A binder at this site on the hemophore-related protein from Nocardia pseudobrasiliensis has to cover a mostly helical surface where proline, valine and leucine lie close to glutamines and charged side chains. The problem is to bury the hydrophobic groups without stranding the polar ones. Effects on binding are estimated from modeled structures and have not been tested experimentally.

Target: MISMRARFTRTVLTLGGLAAATTVLVSGTAAADSVDVMDAVFNADCNYNQVDLAMQGDPVAAVLRDQLPQEKKDELKAIMDTPLSDRQEKINAHRQQIEEKVRTDPEAAALINDPKMDQVREMFGRVAQNCAAQPK

Starting nanobody: QVQLQESGGGLVQPGGSLRLSCAASGSSISDKIMGWYRQAPGKQREPVAISFPGDLTLYAEPVKGRFTISRDNAQNKVYLQMNSLKPEDTAVYYCWLMSSTSTIVSWGQGTQVTVSS

Numbering runs sequentially along each chain, with no antibody scheme. Each design is built from and compared with the working design, the best so far.

## Design 1: position 50

Mutating I to G at position 50, in CDR2, reduces predicted binding. The isoleucine rests against the target's V60 and V63, while the variant has no reliable pose. Removing the side chain probably leaves those valines uncovered, so I50 stays.

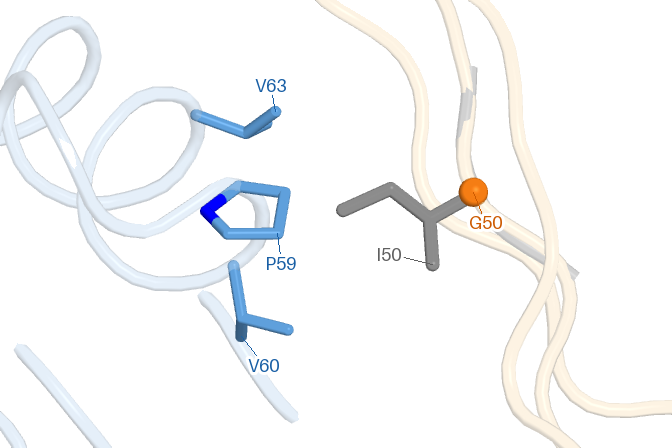
I to G at 50, overlaid on the earlier pose by target P59, V60 and V63, with the old side chain gray, the new residue orange and the target blue. Dashes in these pictures mark polar contacts in a single prediction; only those that persist from model to model count as bonds in the text.

## Design 2: positions 55 and 104

With D to V at position 55 (CDR2) and I to W at position 104 (CDR3), predicted affinity decreases. Neither original residue touches the target consistently, and the variant's placement is uncertain, so contacts offer no explanation. Both mutations are dropped.

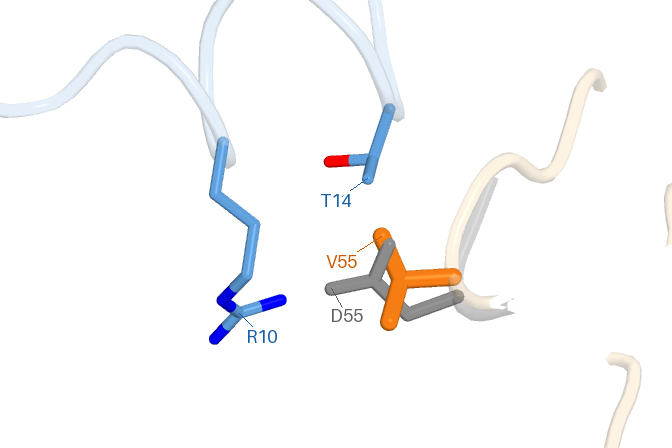
D to V at 55, overlaid on the earlier pose near target R10 and T14.

## Design 3: positions 52 and 98

Combining F to G at position 52 (CDR2) with M to Q at position 98 (CDR3) improves predicted binding. Position 52 gives up its contacts with target V60 and Q119. Where methionine lay against target P59 and R126, glutamine keeps P59 and hydrogen-bonds to D58.

Binder I33, I50 and L56 gain contacts with target V60, P59 and Q119 respectively, while binder L58 loses V63. Losing the ring may let its neighbors settle closer, but neither mutation can be credited alone. Both enter the working design.

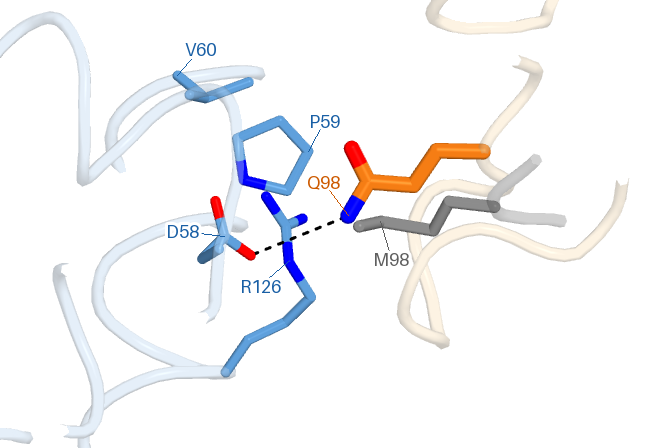
M to Q at 98, with target D58, P59, V60 and R126.

## Design 4: position 58

Predicted affinity falls sharply with L to Q at position 58. This CDR2 leucine meets the target's L64, and the glutamine variant cannot be placed with confidence. A polar amide is probably a poor partner for that hydrocarbon surface. Leucine is retained.

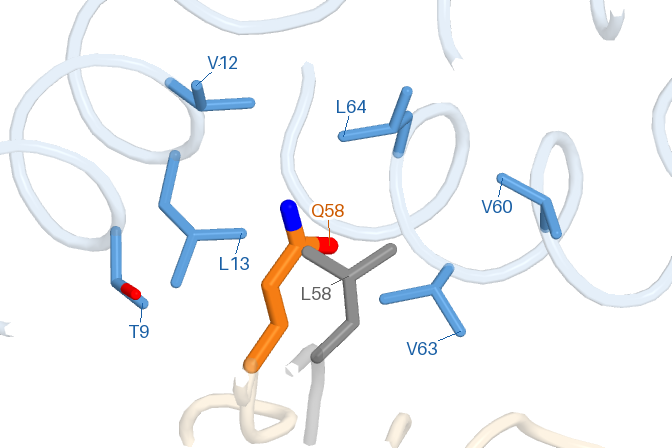
L to Q at 58, with target residues including V60, V63 and L64.

## Design 5: position 56

L to G at position 56 greatly reduces predicted binding. The leucine contacts target F8, K116 and Q119, and without it no dependable pose emerges. Even lysine and glutamine have carbon stems to lean on, which glycine presumably cannot reach. The mutation is discarded.

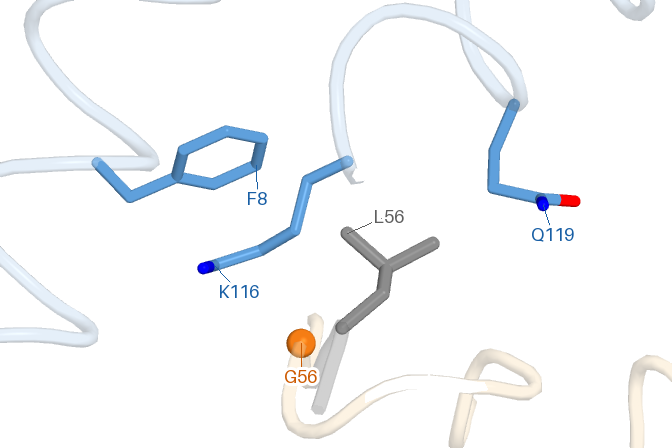
L to G at 56, overlaid on the earlier pose by target F8, K116 and Q119.

## Design 6: positions 50 and 102

Pairing I to M at position 50 with S to R at position 102 (CDR3) brings a large decrease in predicted affinity. Binder I50 covers target P59, V60 and V63, while S102 only grazes target R126. The new pose is unreliable. Methionine may fit less snugly, or the two arginines may repel. Neither mutation is kept.

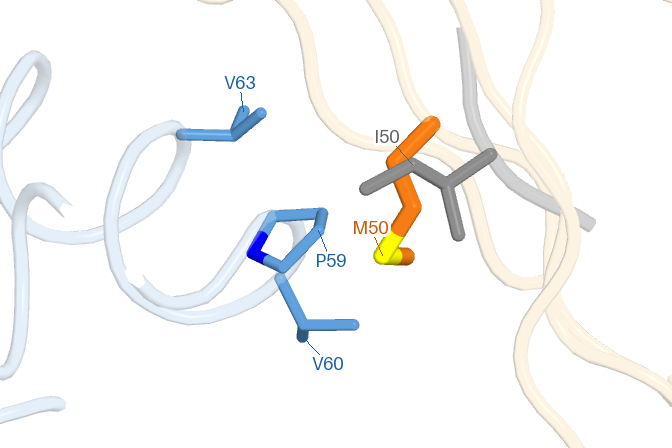
I to M at 50, with target P59, V60 and V63.

## Design 7: position 33

Predicted affinity increases with I to L at position 33, in CDR1. Both isomers contact target V60, so the altered branching may act by adjusting how the loops sit. Binder S100 gains a hydrogen bond to target E122, and binder Q98 and T103 now lie against target R126. The bond from Q98 to target D58 disappears, as do contacts from binder I50 and I104 to target P59. This becomes the working design.

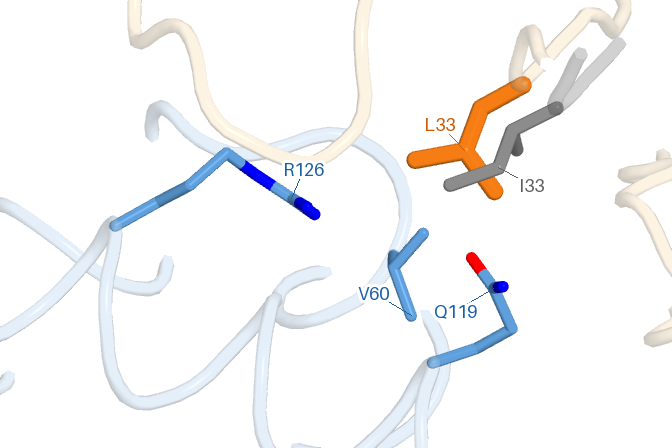
I to L at 33, with target V60, Q119 and R126.

## Design 8: position 102

After S to F at position 102, predicted binding is much reduced. The serine just brushes target R126, and the variant finds no convincing pose. A large ring may crowd this edge or disturb CDR3, so serine remains.

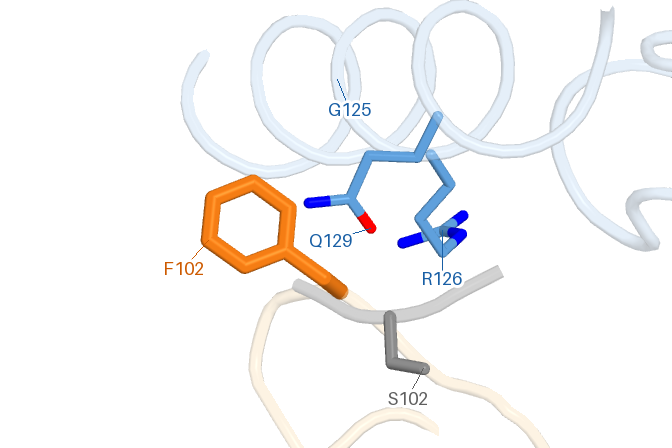
S to F at 102, with target G125, R126 and Q129.

## Design 9: position 100

S to N at position 100 decreases predicted affinity. Asparagine preserves serine's hydrogen bond and packing with target E122 and its backbone bond to R126, and adds a bond to Q119. The contacts do not explain the loss, though an extra hydrogen bond need not repay the cost of shedding water. Serine stays.

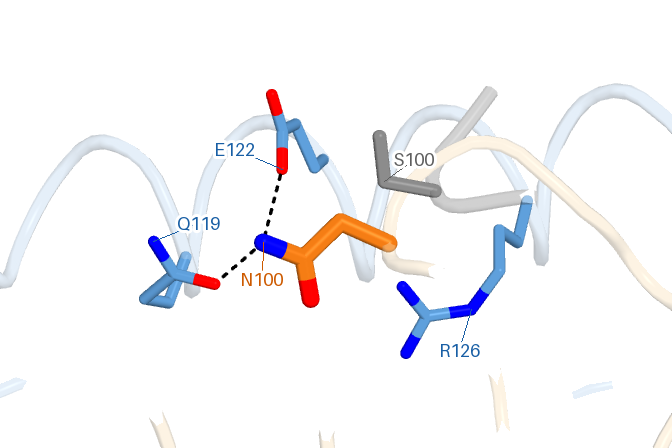
S to N at 100, with target Q119, E122 and R126.

## Design 10: positions 100 and 102

Together, S to R at position 100 and S to P at position 102 reduce predicted binding severely. No trustworthy pose shows whether the hydrogen bonds from position 100 to target E122 and R126 survive. Arginine could be too bulky, or proline could distort the loop. Both are rejected.

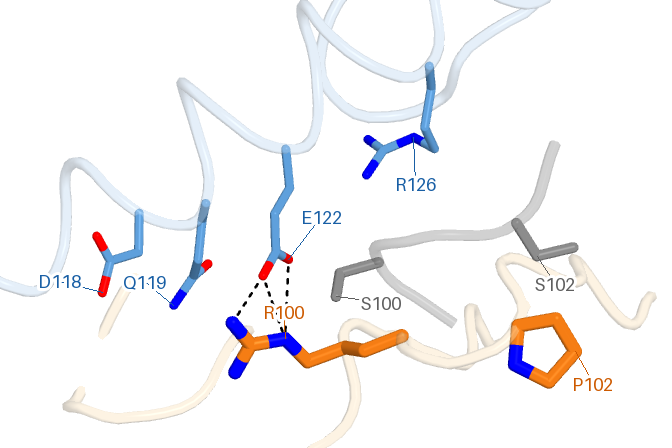
S to R at 100 and S to P at 102, with target D118, Q119, E122 and R126.

## Design 11: position 103

For T to E at position 103, predicted affinity drops steeply. Threonine lies against target R126, Q129 and N130, whereas glutamate makes no lasting contact, despite the apparent chance of a salt bridge. The interface also rearranges, with binder L58 leaving target L64 for L18 and binder L56 losing target F8. Threonine is kept.

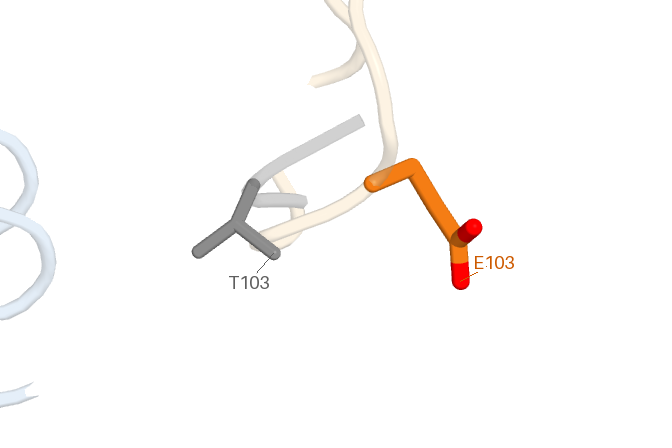
T to E at 103, with the old binder overlaid on the new pose and no target residue close enough to draw.

## Design 12: position 53

P to N at position 53, in CDR2, leaves predicted binding essentially unchanged. Packing against target Q119 gives way to a backbone hydrogen bond with it, while binder T57 loses its bond to target R5. These changes may roughly cancel, and the working design keeps proline.

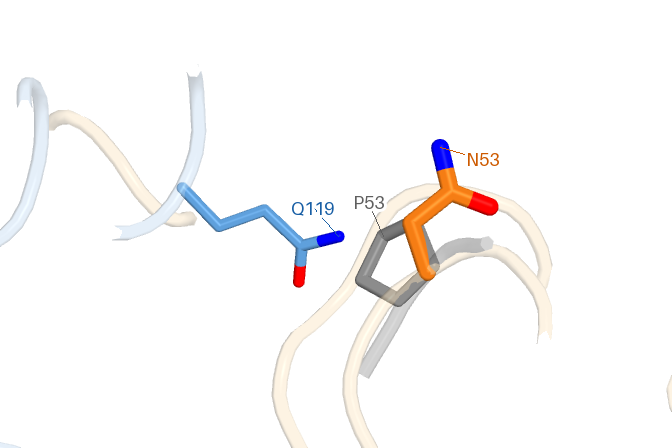
P to N at 53 beside target Q119, with the old binder overlaid on the new pose.

## Design 13: position 99

Predicted binding is about the same with S to H at position 99. Neither side chain steadily touches the target, which probably explains the tolerance. Binder P53 gains a backbone bond to target Q119, and binder T57 again loses its bond to target R5. The mutation is not adopted.

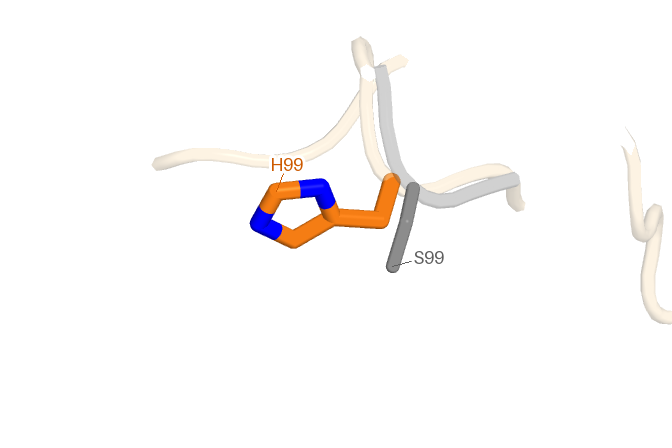
S to H at 99, with no target residue close enough to draw.

## Design 14: position 59

Changing Y to S at position 59, in CDR2, lowers predicted affinity. The backbone hydrogen bond to target Q67 persists, but the ring's contact with target R5 is gone, suggesting that this packing is useful. Binder T57 also loses target R5, and binder T103 loses target R126 and Q129. Tyrosine stays.

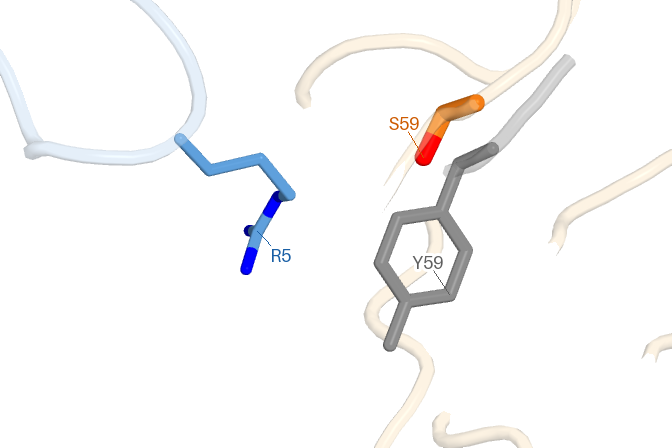
Y to S at 59, with target R5.

## Design 15: positions 53 and 56

With P to V at position 53 and L to R at position 56, predicted binding is strongly reduced. Valine hardly reaches target Q119. Arginine retains only K116 of leucine's three target partners, bringing two positive charges together, and binder L33 loses target V60. Repulsion is plausible, although the pair cannot be separated. Neither carries forward.

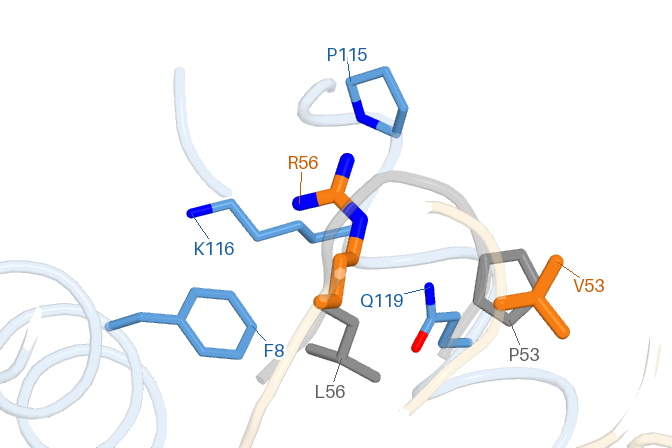
L to R at 56 and P to V at 53, with target F8, P115, K116 and Q119.

## Design 16: position 56

L to F at position 56 improves predicted binding. Phenylalanine keeps target K116 and Q119 and exchanges F8 for V60. Binder I50 regains target P59, and binder L58 regains target V63. The broad, uncharged ring seems to bridge the valine and the two long polar side chains. It joins the working design.

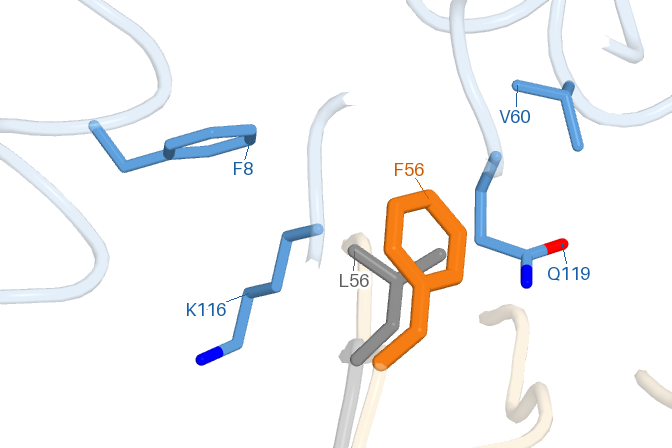
L to F at 56, with target F8, V60, K116 and Q119.

## Design 17: position 50

Mutating I to Y at position 50 decreases predicted affinity substantially. Tyrosine keeps target V60 and hydrogen-bonds to Q119, but loses P59. Despite new backbone bonds elsewhere, binder F56, S100 and T103 lose packing against target V60, E122 and R126 respectively. The ring probably pushes its neighbors out of place, and isoleucine is retained.

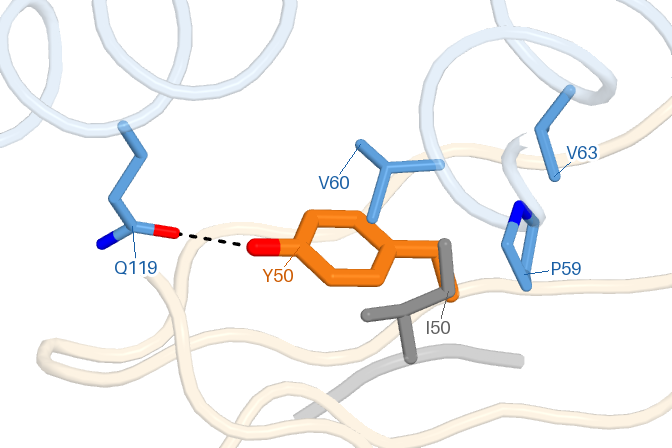
I to Y at 50, with target P59, V60, V63 and Q119.

## What the predictions favor

Design 16 is the best overall, carrying L33, G52, F56 and Q98. Its predicted binding is greatly improved over the start, with moderate confidence in the modeled interface.

Final sequence: QVQLQESGGGLVQPGGSLRLSCAASGSSISDKLMGWYRQAPGKQREPVAISGPGDFTLYAEPVKGRFTISRDNAQNKVYLQMNSLKPEDTAVYYCWLQSSTSTIVSWGQGTQVTVSS

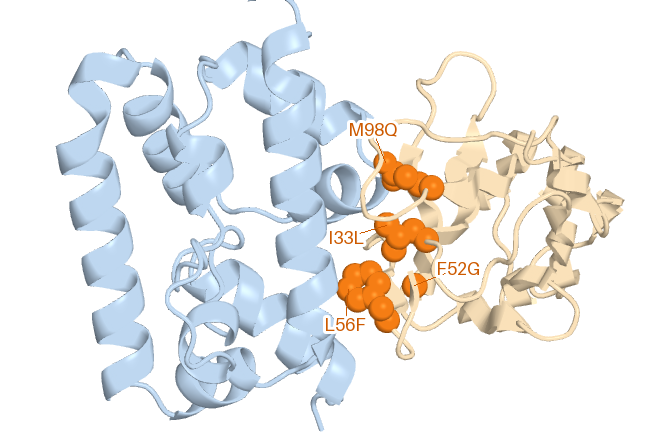
The whole final complex, with the target pale blue, the binder pale orange and the side chains that differ from the start as orange spheres.

The predictions favor close hydrophobic cover of target P59, V60, A62, V63 and L64. Binder L33, I50, F56 and L58 supply much of it, supported by Y37, P47, W96 and V105, which were never varied. Position 50 does best with isoleucine, 33 with leucine, 58 with leucine over an amide, and 56 with a large uncharged ring that also reaches target K116 and Q119. G52 and Q98 are supported only as a pair.

Around that core, the models favor binder Y59 against target R5, and small neutral residues near target E122 and R126: serine at binder positions 100 and 102, and threonine at 103. They argue against glycine at 50 or 56, bulk at 50 or 102, glutamate at 103 and, less certainly, positive charge beside target K116 or R126. Extra hydrogen bonds alone are no assurance of better predicted binding.